The target is an anti-sigma factor antagonist from Bacteroidota, possibly one domain of the full protein: MINIENIDKVDIITFSIDKINALITDDIRSEISKLFENANRKVVIDLKGVQYIDSSGFGCFLSIMKAARNNYGTLKFTSPEPSVMEVFKTLHLNTVFEIYDDRDECVRSMM

The starting binder is a 72-residue minibinder: PSKEERDKALEARLEALADVLLGIMLGKPFDEIRKNMPEELKKEIGGVPDEELAKKAKELLKELREEIERKQ

Folding the sequences together gives this model.
Amino acid sequence: MINIENIDKVDIITFSIDKINALITDDIRSEISKLFENANRKVVIDLKGVQYIDSSGFGCFLSIMKAARNNYGTLKFTSPEPSVMEVFKTLHLNTVFEIYDDRDECVRSMM
Amino acid sequence: PSKEERDKALEARLEALADVLLGIMLGKPFDEIRKNMPEELKKEIGGVPDEELAKKAKELLKELREEIERKQ
Repeated sequence: MINIENIDKVDIITFSIDKINALITDDIRSEISKLFENANRKVVIDLKGVQYIDSSGFGCFLSIMKAARNNYGTLKFTSPEPSVMEVFKTLHLNTVFEIYDDRDECVRSMM
Repeated sequence: PSKEERDKALEARLEALADVLLGIMLGKPFDEIRKNMPEELKKEIGGVPDEELAKKAKELLKELREEIERKQ
């Protein structure tokens, strides 16, 4: 469902699924929020390949962002597919979540 | 209210407003969209005509975004 790699003290999350919806958001929330149990974690959610996110997915991401803030962590997003980026923009959430088009730029901003 | 209670309320409000806008984008019947709203949101925007619902939901999301950003 998700893969976690640590590269240069940044945890990079990738998805093996193309849809983030209510069927899986509790699992995703649990796995990613656990990373922030240690303080000062840097996490990048790489959305490449994700074609659809529903309302529960955005709530999930907000919950994770709050977990990050509560423990001095950093959460950023990268590489959303055009269809997903359009939803972020339409919902006016592209300023709530820090989103990069380029993964290397995103990771570099964490360092 | 506690920080945790307020955070959960912000999450629920985000989900509710996003659900309205995504439902409209997907072409769901407005009756279904309104039925699925939390009661507080129904009371807040129940008088908004269908053709203005998306605009109102976007306005409320902007206010929510400002509240989230203020919590830094």

The site is mostly helical. Hydrophobic target residues, including F58, L62, L91, L93 and V96, are bordered by polar ones such as R29, S55, K66, R69 and T95. The binder meets this surface with helix 1, from D7 to M25, and with helix 4 and the end of its chain. The structures and binding effects described here are computed predictions, plausible but unmeasured. Each round compares a variant with the parent, the best design up to that point.

Round 1 makes two substitutions in the binder's helix 1, D7H and D19H, and the result is a predicted loss. In the parent, D7 rests against target K66 and D19 hydrogen-bonds to target S55. Histidine is bulkier and mostly uncharged, so it may suit one or both spots less well. The variant cannot be placed reliably on the target, and the parent stays.

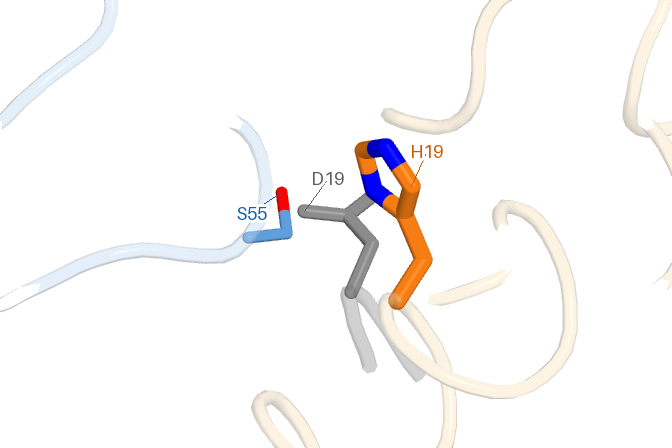
D19H beside target S55, with the variant laid onto the parent's pose; in the close-ups the old side chain is gray, the new one orange and target residues blue. Throughout, dashed lines are the polar contacts of just the one model drawn; only those that persist from model to model count as bonds in the text.

Round 2 pairs E11D with L61F, and the variant is predicted to bind more weakly. Binder E11 lies against target L62 and S63, and binder L61 against target L91. Aspartate may fall short, or phenylalanine may crowd its neighbors, but no dependable model of the complex emerges and the two effects cannot be separated. Neither is kept.

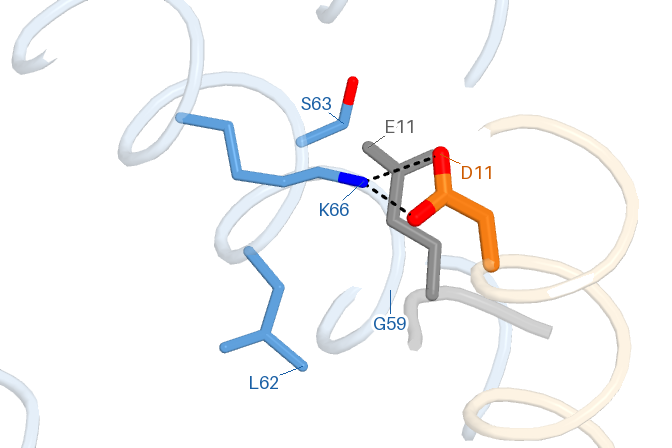
E11D, with target G59, L62, S63 and K66.

In round 3, I68E on helix 4 gives a predicted loss. The parent's isoleucine sits against target L62, one hydrocarbon side chain on another. Where the glutamate would lie is uncertain, but taking a carboxylate out of water to face a leucine is generally costly, which is a likely explanation. The binder keeps I68.

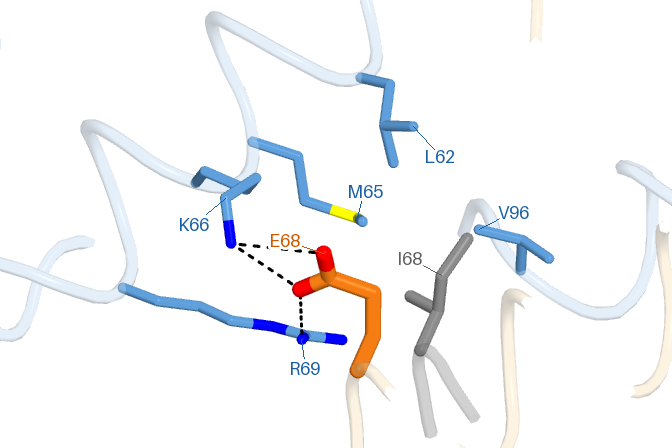
I68E, with target L62, M65, K66, R69 and V96.

Round 4 tries L14K, which is predicted to weaken binding. Binder L14 contacts target L62 and L93 in the hydrophobic middle of the site. The variant has no trustworthy placement, though a charged amine would presumably be hard to bury between these leucines. The substitution is dropped.

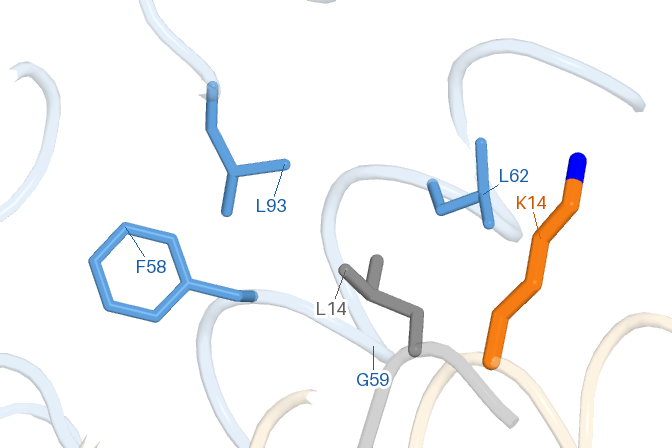
L14K laid onto the parent's pose, with target F58, G59, L62 and L93.

Round 5 makes E15V, for a predicted gain. The glutamate lies against target S56 and G59, whereas the valine settles on target S55. These small residues let a helix come close, which may favor a compact, uncharged side chain. Nearby, binder E11 leaves target L62 and S63 for G59 and a salt bridge with R29. Binder L14 also reaches target F58, while binder L21 loses target L91. This variant becomes the parent.

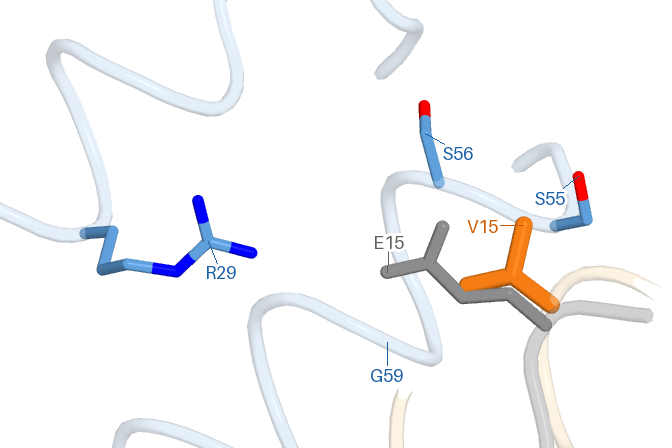
E15V, with target R29, S55, S56 and G59.

Round 6 combines K8E and V15K, and the predicted loss is large. Binder K8 has no lasting contact with the target, while V15 sits on target S55, so suspicion falls on returning a long, charged side chain to position 15. That remains an inference, since two residues change and the variant's binding geometry is unresolved. Both are discarded.

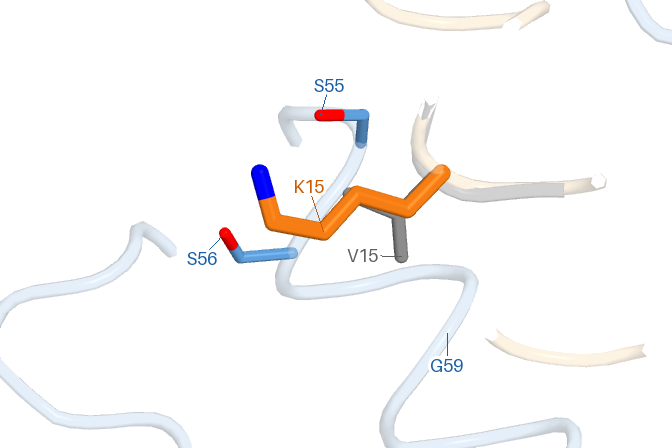
V15K, with target S55, S56 and G59.

With L10M and E69K, the round 7 variant is predicted to bind more tightly. Binder M10, like the leucine before it, only grazes target L62, and now K66 too. Binder K69 gives up the glutamate's hydrogen bond to target T95 and merely brushes T95 and V96. These contacts explain little, so the benefit may be indirect. Binder D7 gains a salt bridge with target K66, binder L21 moves from target T90 to L91, and binder R65 hydrogen-bonds to the backbone of that same L91, although binder Q72 loses its hydrogen bond to target R69. Both substitutions are carried forward.

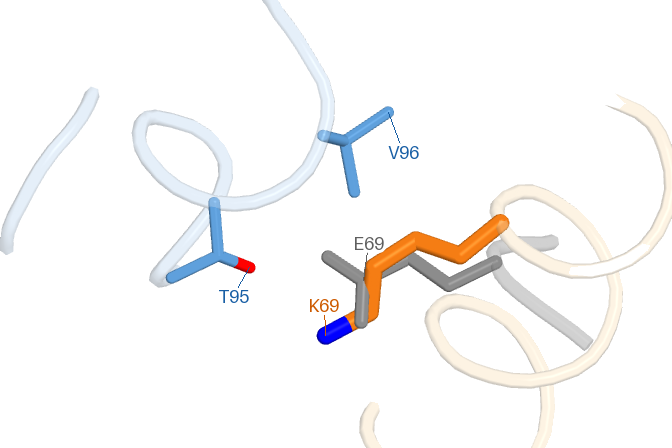
E69K, with target T95 and V96.

Round 8 introduces A18I and brings a large predicted gain. The parent's alanine reaches only target S55, while isoleucine keeps that contact and extends to target F58 and L91. It probably fills hydrophobic space that a methyl group leaves empty. Binder R65 adds a hydrogen bond to the backbone of target H92. Some packing is given up, as binder L14 loses target F58 and L93 and binder L22 loses target L91. I18 joins the parent.

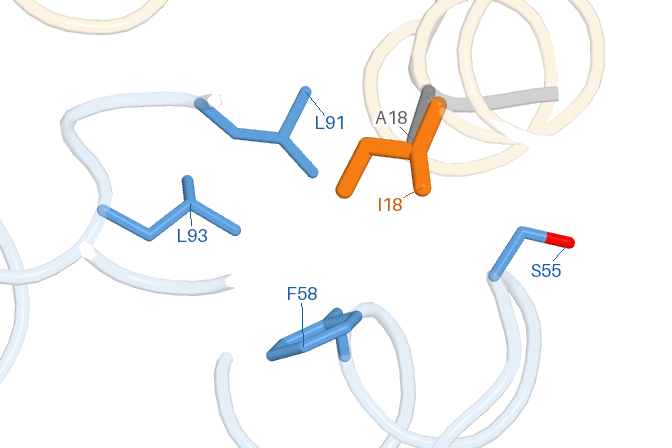
A18I, with target S55, F58, L91 and L93.

Round 9 tests V15L, and the variant is predicted to bind much more weakly. Valine fits against target S55, but the leucine variant finds no convincing arrangement on the target. Both residues are hydrophobic, so shape is the likelier cause: leucine is longer and branches farther from the backbone, perhaps where there is no room. V15 stays.

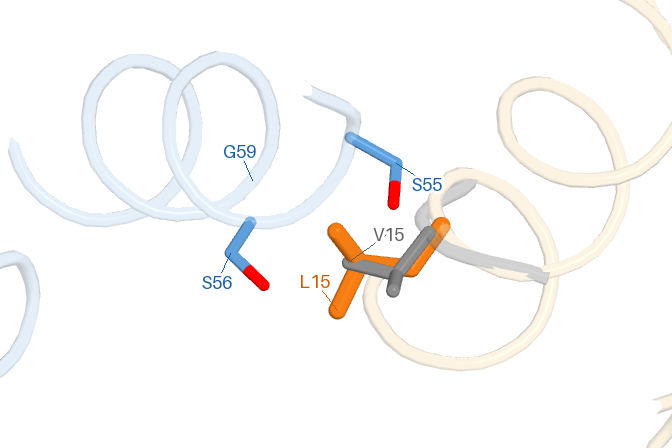
V15L, with target S55, S56 and G59.

In round 10, R65K and K69T together produce a large predicted loss. Binder K65 reproduces the arginine's hydrogen bonds to the backbone of target L91 and H92, along with its packing against H92 and V96. Binder T69, like the lysine, only skims the surface around target T95. Binder L61 does lose target L91, but the contacts hardly account for so large an effect. The parent is unchanged.

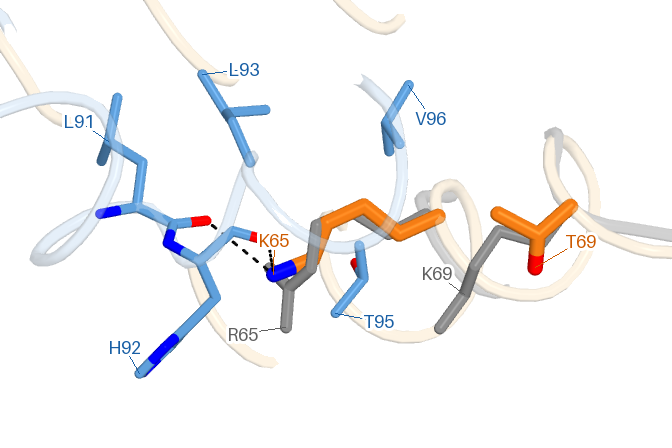
R65K and K69T, with target L91, H92, L93, T95 and V96.

Round 11 makes E40S, and predicted binding is about the same. Position 40 is on the binder's helix 3, where neither side chain holds a contact with the target, so little effect is expected. The parent keeps E40.

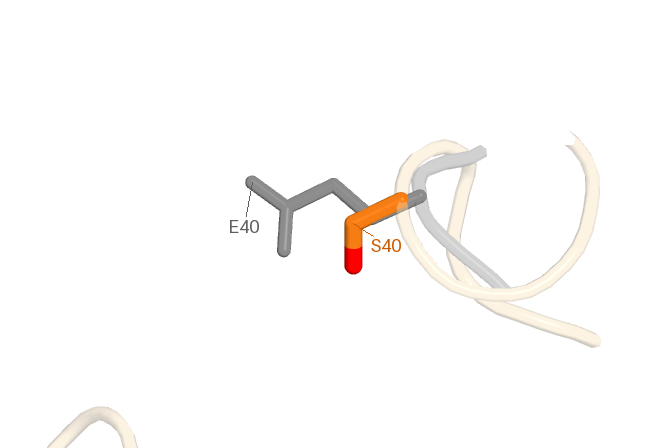
E40S, with no target residue close enough to be drawn.

Round 12 brings in L14F and L26Q, for a predicted gain. Binder L14 contacts only target L62 in the parent, whereas the phenylalanine ring spreads across target F58, G59, L62, L93 and F97. Farther along helix 1, Q26 hydrogen-bonds to target Y52, where leucine has no steady partner. Binder L22 also gains target V87 and binder R65 a hydrogen bond to target T95, while binder L61 loses target L91. Fuller hydrophobic packing at position 14 would agree with the L14K result, but either substitution could be responsible. Both pass into the parent.

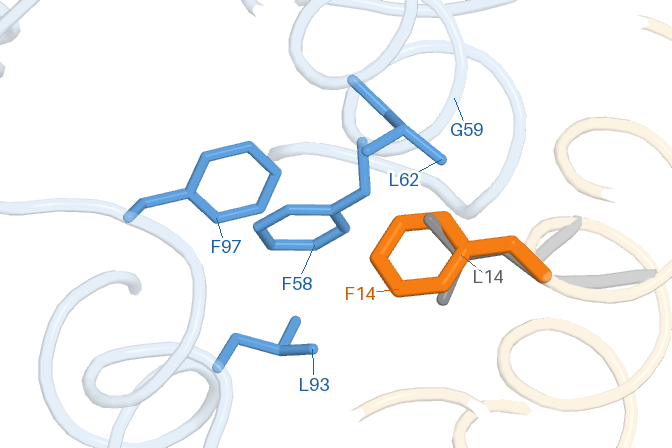
L14F, with target F58, G59, L62, L93 and F97.

Round 13, K69Q, leaves predicted binding essentially level. The lysine makes only glancing contact with target T95, while glutamine lies against it and hydrogen-bonds to its backbone. Binder K3 gains a hydrogen bond to target N70, and binder F14 loses target G59. An exposed hydrogen bond often just replaces one to water, which may be why these add little. K69 is retained.

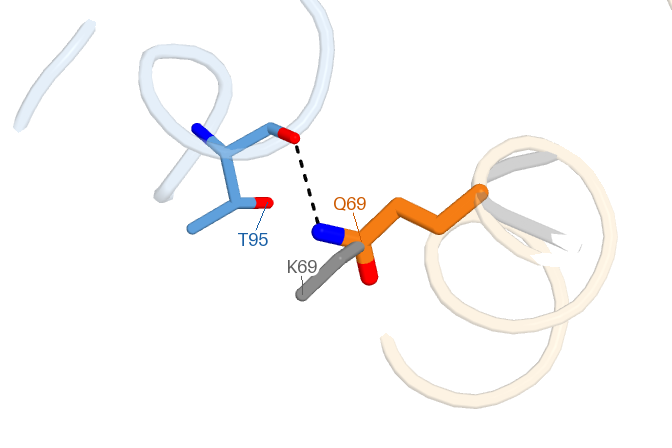
K69Q, with target T95.

Round 14 joins E11K to L21Y, and much weaker binding is predicted. Binder E11 forms a salt bridge with target R29. Lysine puts a positive charge beside that arginine instead, although it hydrogen-bonds to target S63. Binder Y21 keeps target L91 and adds T90, while binder M25 loses that threonine and binder I18 loses target L93. Charge repulsion is a plausible cause, but the bulky tyrosine may contribute. Neither is adopted.

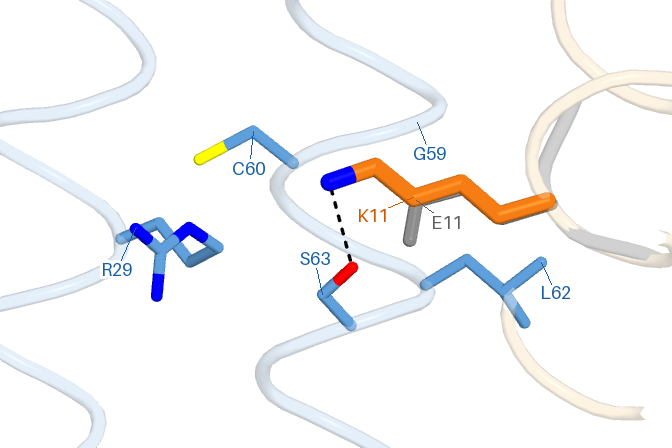
E11K, with target R29, G59, C60, L62 and S63.

In round 15, V15T makes no appreciable difference to predicted binding. Threonine rests on target S55 just as valine does, and binder K3 picks up a hydrogen bond to target N70. Threonine and valine are both small and branched at the beta carbon, unlike glutamate, lysine and leucine, so size and shape seem to matter more here than hydrophobicity. The parent keeps valine.

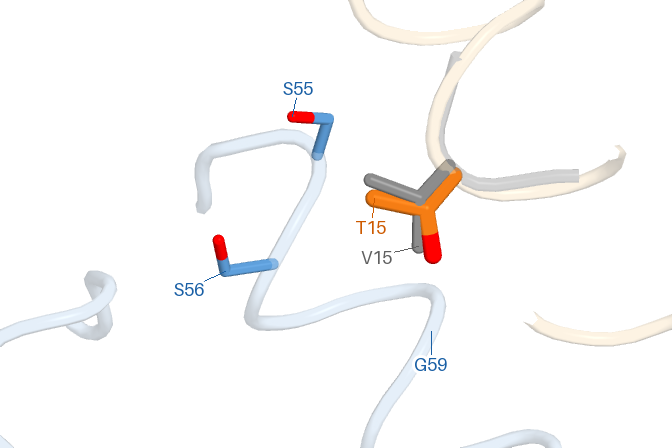
V15T, with target S55, S56 and G59.

Round 16 tries D7N, which is predicted to bind about as well as the parent. The salt bridge to target K66 becomes a neutral hydrogen bond, and the packing against that lysine persists. A small polar partner appears sufficient at this edge of the site. D7 remains.

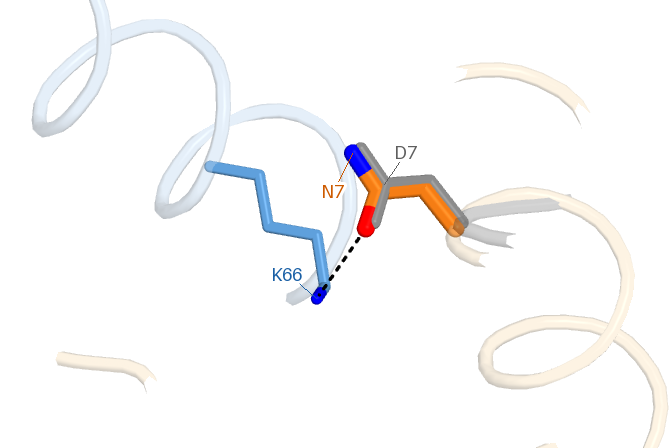
D7N, with target K66.

Round 17 makes A12K and P29S, with no clear predicted change. Binder position 12 is on helix 1 and position 29 is in a loop, and neither engages the target steadily before or after, which probably explains the tolerance. They are not carried forward.

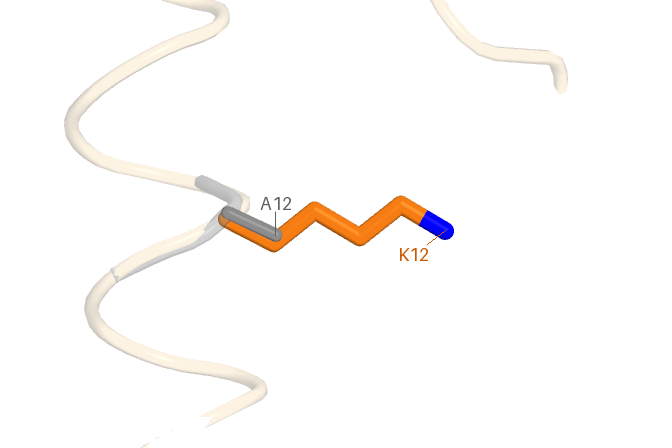
A12K, with no target residue near enough to be drawn.

Round 18 combines D19T and Q72L, and predicted binding holds roughly steady. Binder T19 preserves the aspartate's hydrogen bond to target S55, though not its packing. Binder Q72 lies against target R69, whereas leucine lies against target M65 and K66 and hydrogen-bonds to R69 through its own backbone. The two substitutions may each be neutral or may offset one another, and the parent stands.

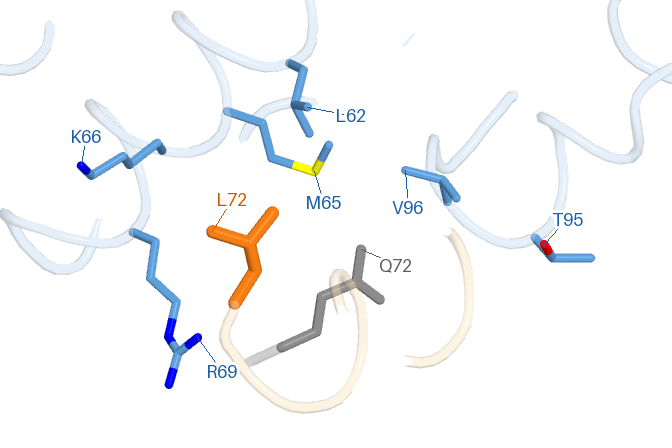
Q72L, with target L62, M65, K66, R69, T95 and V96.

The best design overall is the round 12 variant, which carries L10M, L14F, E15V, A18I, L26Q and E69K and is predicted to bind much more tightly than the start, with a confidently modelled interface: PSKEERDKAMEARFVALIDVLLGIMQGKPFDEIRKNMPEELKKEIGGVPDEELAKKAKELLKELREEIKRKQ

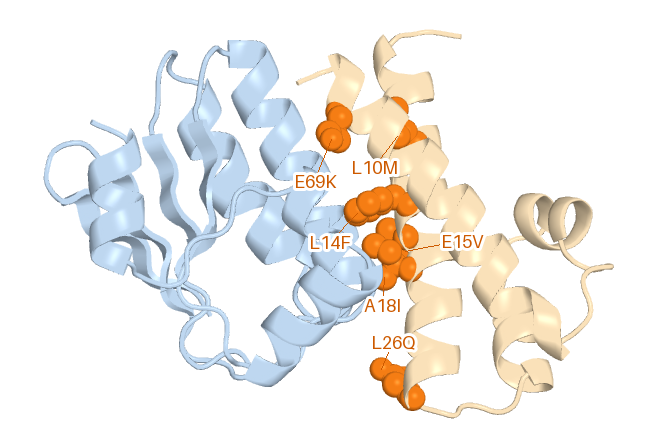
The whole final complex, with the target pale blue, the binder pale orange and the side chains that differ from the start as orange spheres.

For this target, the predictions favor a binder that fills the hydrophobic patch around target F58, L62, L91 and L93 from helix 1. Isoleucine at binder position 18 has the clearest support. Position 14 suits a large hydrophobic residue, although phenylalanine shares its credit with Q26 and that residue's hydrogen bond to target Y52. Position 15 does best with a small beta-branched residue, valine or threonine, against target S55. Binder L21, L22 and M25 extend the packing, and helix 4 supplies a hydrophobic I68 against target L62.

Around this core, the favored designs keep glutamate at binder position 11 opposite target R29, small hydrogen-bonding residues at 7 and 19 for target K66 and S55, and arginine at 65 along the backbone of target L91 and H92. The evidence for 11, 19 and 65 comes only from paired substitutions. The predictions argue against burying charge at binder positions 14 or 68, against longer side chains at 15, and probably against a positive charge facing target R29.